# Shaping a minibinder for a Pseudomonas cupin

The surface this binder covers is mostly loops, with a few strands running alongside them. It mixes aromatic rings, leucines and prolines with histidines and charged side chains. It belongs to a mannose-6-phosphate isomerase-like protein from Pseudomonas, a member of the cupin superfamily.

Target sequence: MSREHNMSCVEVGEPQQWMNYQFAHPLLPRPAKGKHFLKDELGLSGMEISINALPAGIAVPFWHSHRLNEEVYVFVSGEGEFCVDERIVPVGPGSVVRVAPEGRRCWRNTGKEPLNYLVIQARAGSMDGATIEDGVPTPGNPWM

Starting binder: MKPLTKEEFKEVMKELVEDLKERVKKLSEDGKVTQELLDDFGEMAFHSFDSPDAAKIFFEVFNE

Computed backbone of the complex, before any changes:
């Protein structure tokens, strides 16, 4: 594989702009807002990452779980609550919530501003054995 | 454990859509569900989905 395939890069903007991301579908009368998926845009094969802005006062209406993938929710701004199974925790800037595939999750924005967060999903277990054997350092750097 | 087939996922989506529409009906002031109200809750539901394919299947089922 050619070395020029080793990097892709996008600019997602500041969190206050994330509500402007749109998802269009022929069956929608207007685009849905506040979520942007990076897997296809960056050509990812190991995970999906979404950029999210949940409007003030809104709760996601469904529990969900996964059969295979583990998820991590990384909260950047705003205030909310995150529920996994029977446990609810407050979330805000700097909150990081890991959810096992079977964990039934649901969350809401409890603030007056958008709740901005990343969701990262990857195959549970993909980090098993991910130690010194995977990462390979080499001498040098391009700035010296 | 294996991921759902597209057909199995559609059946799950039918249950979720039925549940959402019932809850929207209960939240309406007179039990009448307008298209605008459904559209608002469909957009709210979008935030639940972890892939563009899941969202597309949801909207396909939601709009019958």
């Amino acid at each position: 594989m050619s070395r020029e395939h080793n990097m892709s890069c996008v600019e997602v903007g500041e969190p206050q702009q994330w509500m402007n991301y749109q998802f269009a579908h022929p069956l929608l009368p207007r685009p849905a807002k506040g979520k942007h998926f990076l897997k296809d845009e960056l050509g990812l094969s190991g995970m999906e990452i979404s950029i999210n802005a949940l409007p003030a006062g809104i709760a996601v209406p469904f529990w969900h779980s996964h059969r295979l993938n583990e998820e991590v929710y990384v909260f950047v701004s705003g205030e909310g609550e995150f529920c996994v199974d029977e446990r609810i925790v407050p979330v805000g800037p700097g909150s990081v919530v890991r959810v096992a595939p079977e964990g039934r999750r649901c969350w809401r924005n409890t603030g007056k501003e958008p709740l901005n967060y990343l969701v990262i999903q990857a195959r549970a277990g993909s980090m098993d054995g991910a130690t010194i054997e995977d990462g390979v350092p080499t001498p040098g750097n391009p700035w010296m | 454990m294996k991921p759902l087939t597209k057909e199995e996922f559609k059946e799950v989506m039918k249950e979720l859509v039925e549940d959402l529409k019932e809850r929207v009906k209960k939240l309406s002031e007179d039990g009448k569900v307008t298209q605008e109200l459904l559209d608002d809750f469909g957009e709210m539901a979008f935030h639940s989905f972890d892939s563009p394919d899941a969202a597309k299947i949801f909207f396909e089922v939601f709009n019958e």

The binder has 64 residues and three helices. Its first helix meets target P61 and F62, its second reaches from that loop to the stretch between target P29 and K35, and its third lies along target F23 to L28. Every structure here is computed, and every effect on binding reflects a prediction model's assessment of the interface, with nothing measured. Each round applies script-chosen substitutions to the baseline, meaning the best design so far.

Round 1. F59, in the binder's third helix, rests against target F23 and L28. The binder is changed by F59->K, and what follows for predicted binding is severe impairment. The model can no longer place the binder with confidence, probably because a charged lysine is a poor partner for that greasy patch. The starting design remains the baseline.

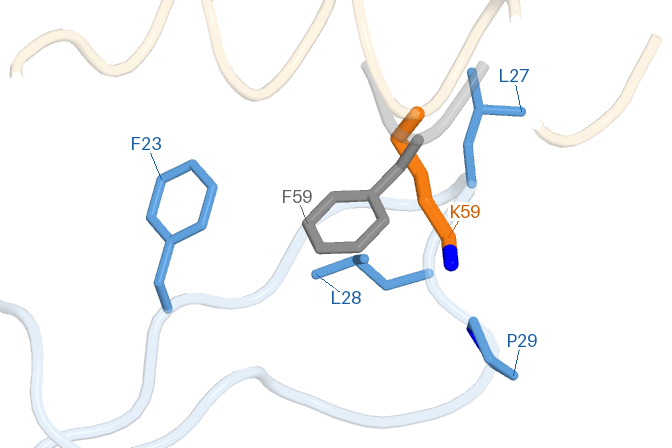
F59->K near target F23, L27, L28 and P29, with the old side chain in gray, the new one in orange and target residues in blue. The close-ups each come from a single predicted structure, whose polar contacts are dashed; the text goes by what most predictions agree on, which may be fewer bonds.

Round 2. The R23->Y + D40->Q + E60->R variant is built from the baseline, where R23 hydrogen bonds to the backbone of target P61, D40 forms a salt bridge with target R30, and E60 grazes target L27. It is predicted to be neither stronger nor weaker, and is set aside. Y23 and Q40 make no lasting contact, while R60 settles on target L27. Binder E36 now pairs with target R30, which may offset the losses.

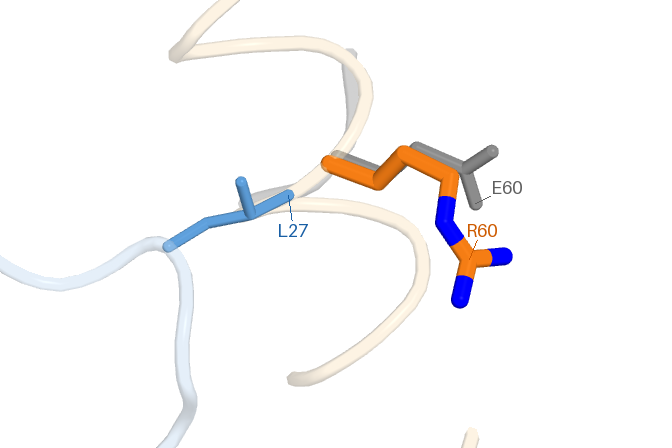
E60->R beside target L27.

Round 3. D39 lies on target P29, S48 skims target V60, P61, F62 and H64, and D50 hydrogen bonds to target H64 and H66. In the event of D39->E + S48->A + D50->L, computed affinity decreases sharply. No reliable pose emerges, so there are no new contacts to inspect and no way to divide the blame.

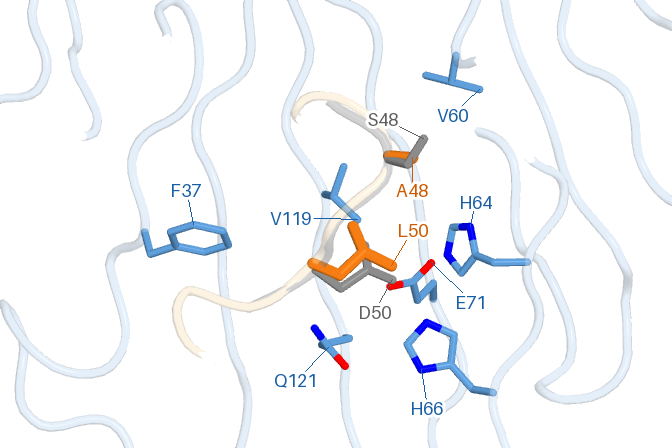
D50->L and S48->A among target residues including V60, H64, H66 and E71.

Round 4. K2 makes a backbone hydrogen bond to target R67, and K56 leans on target F23 and H25. Should K2->R + K56->R be made, recognition of the target is predicted to improve, and both substitutions enter the baseline. The arginines keep the same partners, with R2 now close to the like charge of target R67. The contacts do not explain the gain.

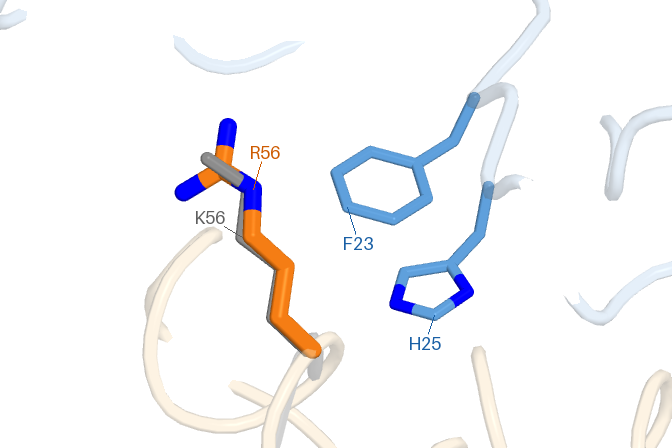
K56->R next to target F23 and H25.

Round 5. Besides bonding to target H64 and H66, the binder's loop residue D50 sits near another negative charge, target E71. With D50->N, what follows for modelled binding is no net effect. Asparagine hydrogen bonds to target E71 and Y73, touches V119 and keeps a backbone bond to Q121. One set of polar partners seems about as good as the other, and D50 stays.

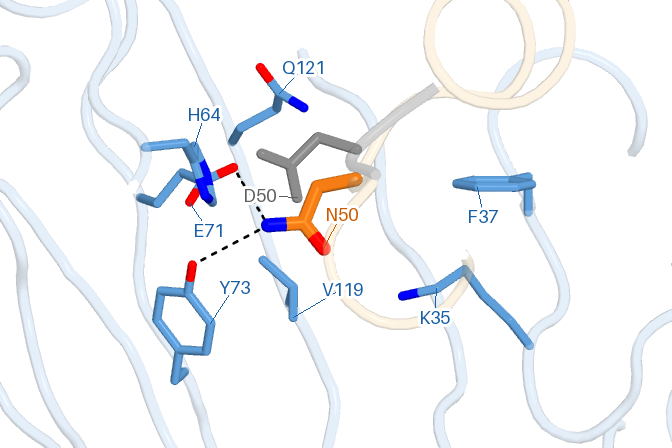
D50->N with target residues including H64, E71, Y73, V119 and Q121.

Round 6. The A45->I variant enlarges a second-helix residue that sits against target F62. Toward the target, it is predicted to be the weaker binder. Isoleucine meets target P61 instead, and binder H47 loses its backbone hydrogen bond to target K35. The branched side chain may be nudging the helix out of its seat.

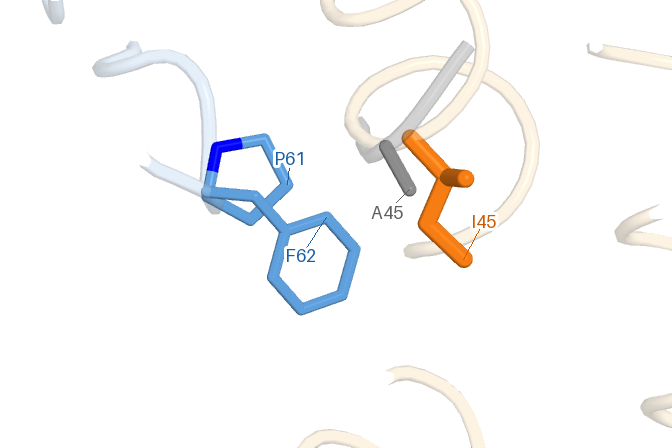
A45->I beside target P61 and F62.

Round 7. The binder's F46 nestles among target F23, A32 and K35. In the event of F46->R, affinity is expected to fall steeply. Arginine reaches target A32 and K33, bonding to the latter's backbone, but leaves F23. Binder H47 also loses its hold on target G34 and K35. A new hydrogen bond apparently cannot replace the packing of an aromatic ring here.

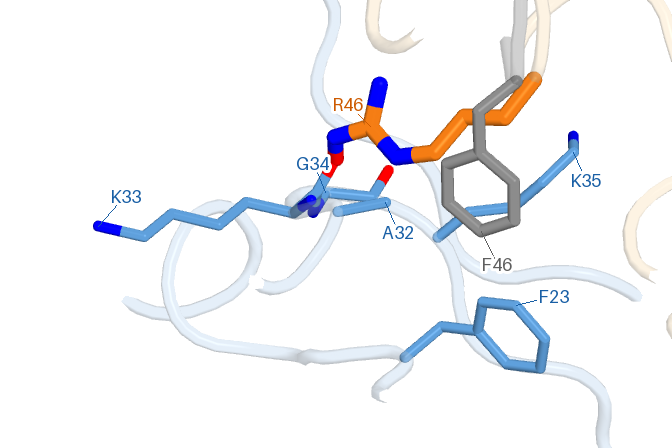
F46->R with target F23 and the stretch from A32 to K35.

Round 8. D39 contacts target P29, A45 contacts target F62, and S48 just brushes the loop around that phenylalanine. Should D39->M + A45->G + S48->L be made, predicted recognition deteriorates. M39 stays on target P29, G45 scarcely reaches target P61, and L48 presses on target F62 and H64. Glycine may pack too loosely or leucine may crowd the loop, but the round cannot separate these effects.

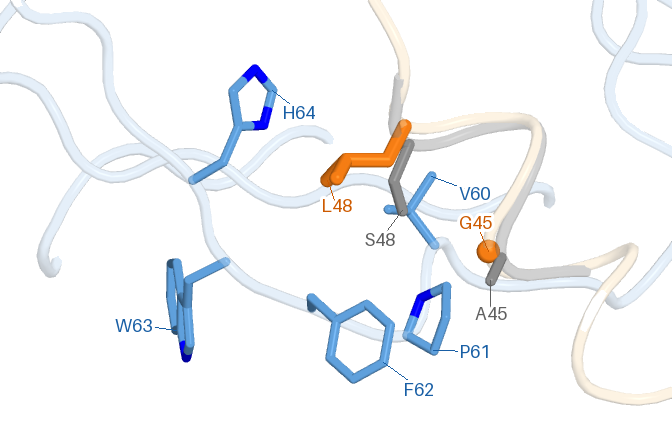
S48->L and A45->G along target residues V60 to H64.

Round 9. F59->K returns, this time on the baseline carrying R2 and R56, where F59 touches target F23, H25 and L28. The predicted consequence is a large impairment of binding, again without a trustworthy pose. The same result in two backgrounds supports the idea that this patch needs a nonpolar partner.

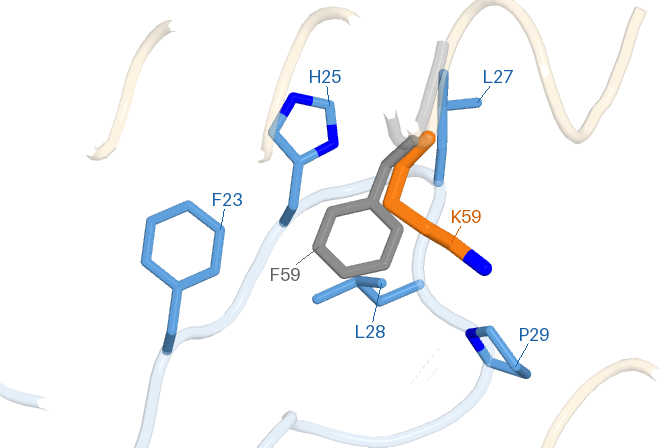
F59->K near target F23, H25, L27, L28 and P29.

Round 10. The D50->G variant removes the side chain that bonds to target H64 and H66. It comes out neither stronger nor weaker in the prediction, so the baseline stands. Glycine keeps the backbone hydrogen bond to target Q121. Perhaps whatever aspartate earns from the histidines is cancelled by its closeness to target E71.

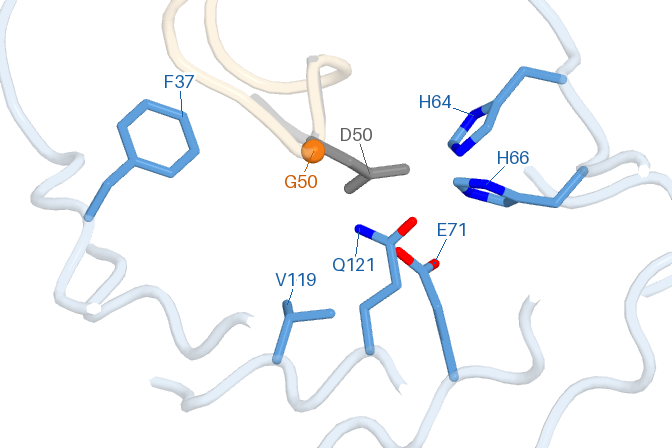
D50->G with target residues including H64, H66, E71 and Q121.

Round 11. E36 has no regular partner on the target, while F46 sits against target F23, A32 and K35. In the event of E36->L + F46->W, computed affinity stays put, and neither substitution is kept. L36 only grazes target R30. Tryptophan retains the phenylalanine's partners and adds target F37, though binder M44, H47 and A55 each give up some contact. The larger ring seems to fit at a cost to its neighbors.

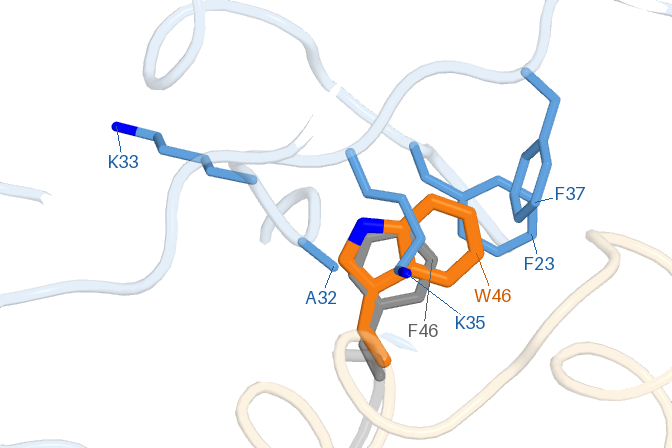
F46->W among target F23, A32, K33, K35 and F37.

Round 12. S48, at the end of the second helix, makes only glancing contact with target V60, P61, F62 and H64. Should S48->G be made, recognition is expected to improve, and G48 joins the baseline. Glycine also touches lightly, now reaching target W107. Binder L20 shifts from target F62 to P61, and binder F58 leaves target F62. Removing the side chain may let the helix end settle more comfortably, although no strong new contact accounts for the gain.

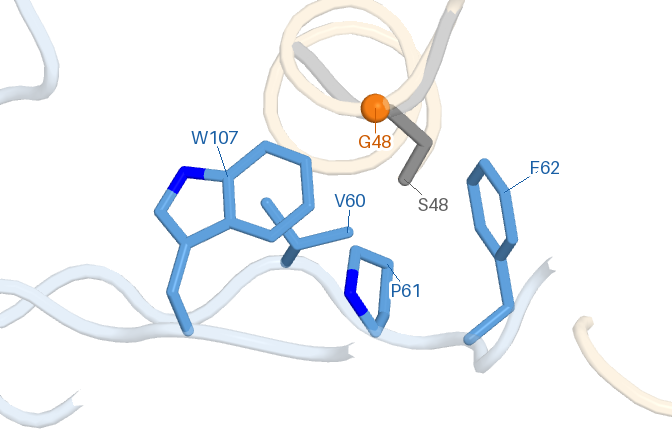
S48->G near target V60, P61, F62 and W107.

Round 13. L4 lies against target R67, and A45 now touches both target P61 and F62. The binder is changed by L4->A + A45->V, and modelled binding is heavily impaired. Both new residues keep the old partners, so the contacts offer little explanation. Trouble from a branched residue at 45 would echo round 6, but trimming L4 could matter too.

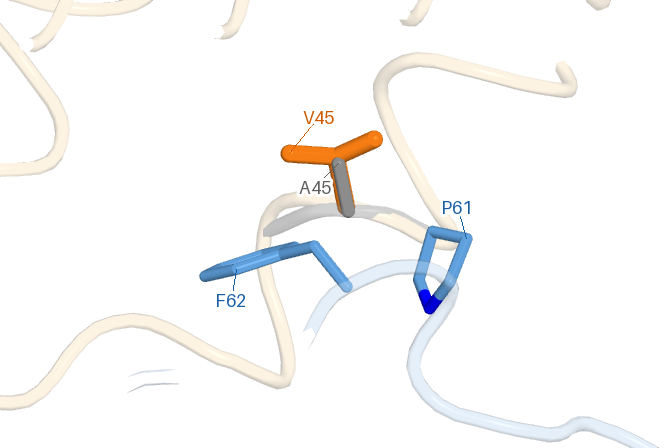
A45->V beside target P61 and F62.

Round 14. The L16->A + D50->L + P52->R variant is built from a baseline in which L16 meets target F62, D50 bonds to target H64 and H66, and P52 rests on target F23 and F37. It is predicted to be by far the weaker binder. A16 loses touch with the target, L50 lies against the histidines without bonding to them, and R52 keeps only target F37. Leucine may suit that polar site poorly, but any of the three could be responsible.

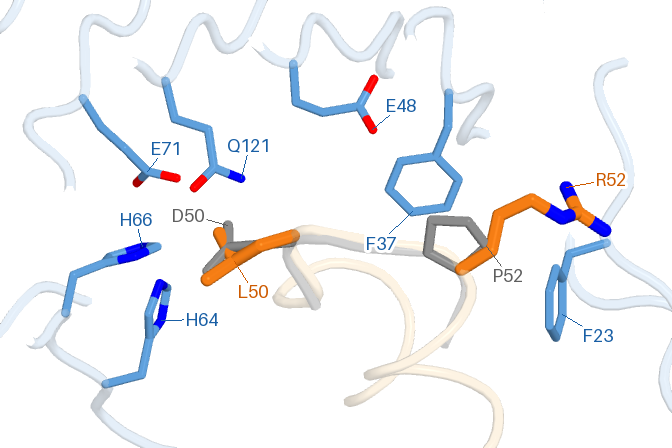
D50->L and P52->R with target residues including F23, F37, H64 and H66.

Round 15. P3 sits on target L68, F49 touches target F62 and makes a backbone bond to target K35, and E60 brushes target L27. In the event of P3->A + F49->M + E60->T, predicted affinity increases, and all three are carried forward. A3 makes only faint contact, M49 preserves both interactions of F49, and T60 hydrogen bonds to target H25. Binder R56 also gains a backbone bond to that histidine, and binder F59 reaches target A32. A better-seated third helix is a plausible cause, though the credit belongs to the group.

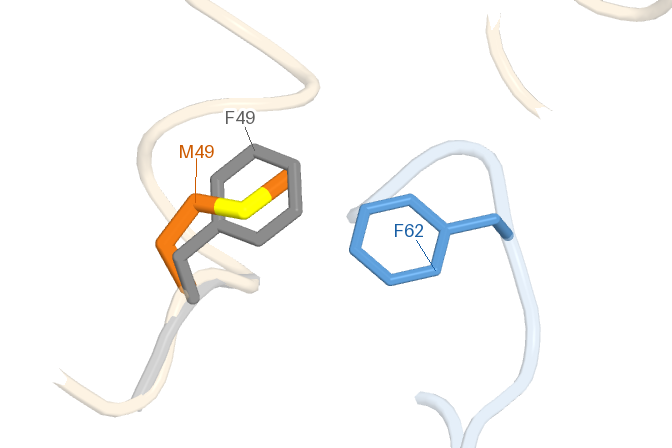
F49->M beside target F62.

Round 16. F46 and F59 share target F23 and A32, with F46 also touching target K35 and F59 covering target H25 and L28. Should F46->A + F59->Y be made, modelled recognition deteriorates badly. A46 hardly reaches the target, and Y59 keeps only target L28. Salt bridges from binder D40 and E43 to target R30 appear, but they seem unable to make up for the packing lost at the two positions.

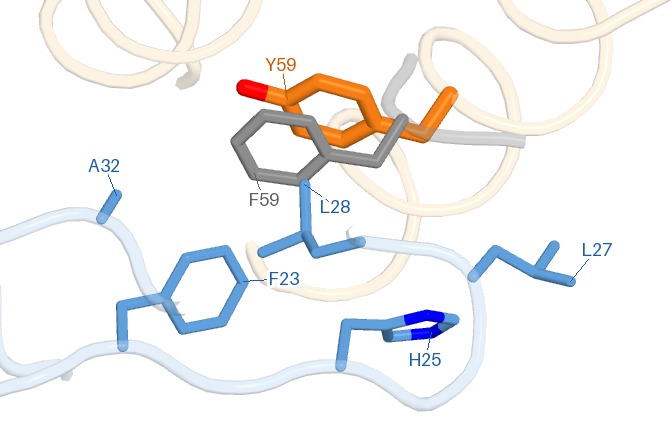
F59->Y among target F23, H25, L27, L28 and A32.

Round 17. L20, in the first helix, rests on target P61. The binder is changed by L20->K, and what follows is a major impairment of predicted binding. Lysine finds no stable partner, and binder R23 and A45 lose their contacts with that proline, although binder F41 gains one. The charge probably disturbs a nonpolar cluster around the target loop.

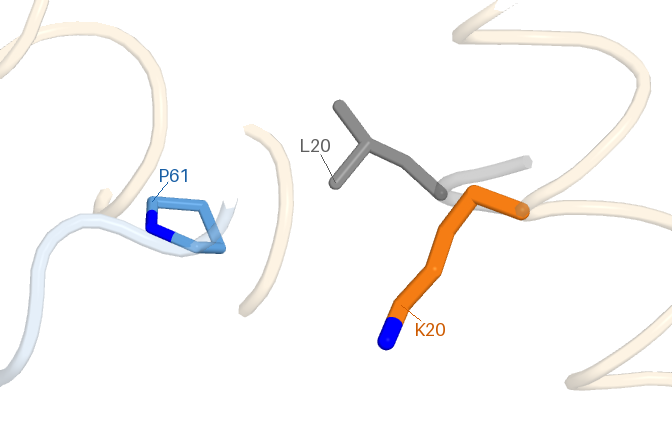
L20->K near target P61.

Round 18. The H47->F variant replaces a ring that lies against target G34, L54 and P55. Toward the target, it is computed to be neither stronger nor weaker, so H47 stays. Phenylalanine holds those partners and the backbone bond to target K35, and adds target A53. A flat ring may matter more here than histidine's polarity.

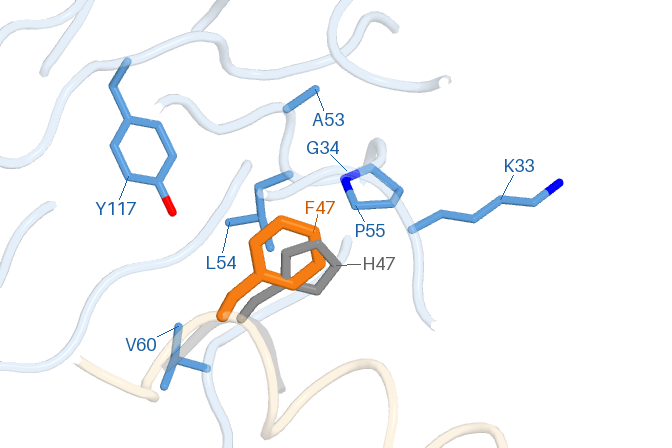
H47->F with target residues including G34, A53, L54 and P55.

Round 19. L16 reaches from the first helix to target F62. In the event of L16->M, affinity is expected to stay about level, and the baseline keeps its leucine. Methionine touches the same ring, which suggests that either medium-sized nonpolar side chain can do the job.

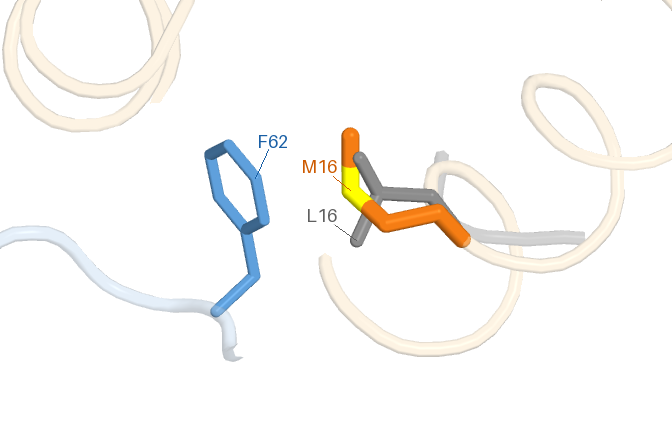
L16->M beside target F62.

The best design overall is the baseline set in round 15, carrying K2->R + P3->A + S48->G + F49->M + K56->R + E60->T. Its interface is modelled with confidence, and its predicted binding is far better than that of the start.

Final binder: MRALTKEEFKEVMKELVEDLKERVKKLSEDGKVTQELLDDFGEMAFHGMDSPDAARIFFTVFNE

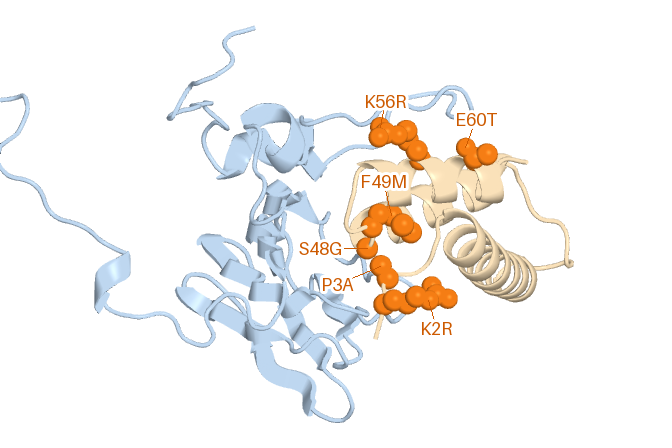
The whole final complex, with the target in pale blue, the binder in pale orange and the side chains that differ from the start as orange spheres.

The predictions favor a binder that covers two nonpolar patches. The one around target F23, L28 and A32 takes the binder's F46 and F59. Position 46 appears to need an aromatic ring, with room for tryptophan, and position 59 does best with phenylalanine among the residues tried. The patch at target P61 and F62 takes binder L20, leucine or methionine at 16, and small residues on the second helix: alanine at 45 and glycine at 48.

Elsewhere the predictions allow more choice. Binder position 47 accepts histidine or phenylalanine, and position 50 accepts aspartate, asparagine or glycine, all of which keep the backbone bond to target Q121. R2 with R56, and A3 with M49 and T60, are favored as groups. Salt bridges to target R30 look dispensable, since the final design has none.

The clearest thing to avoid, by these predictions, is a positive charge at binder position 20, 46 or 59, followed by a branched side chain at 45. Leucine at 48 or 50 and alanine at 46 are also suspect, though each is seen only alongside other substitutions.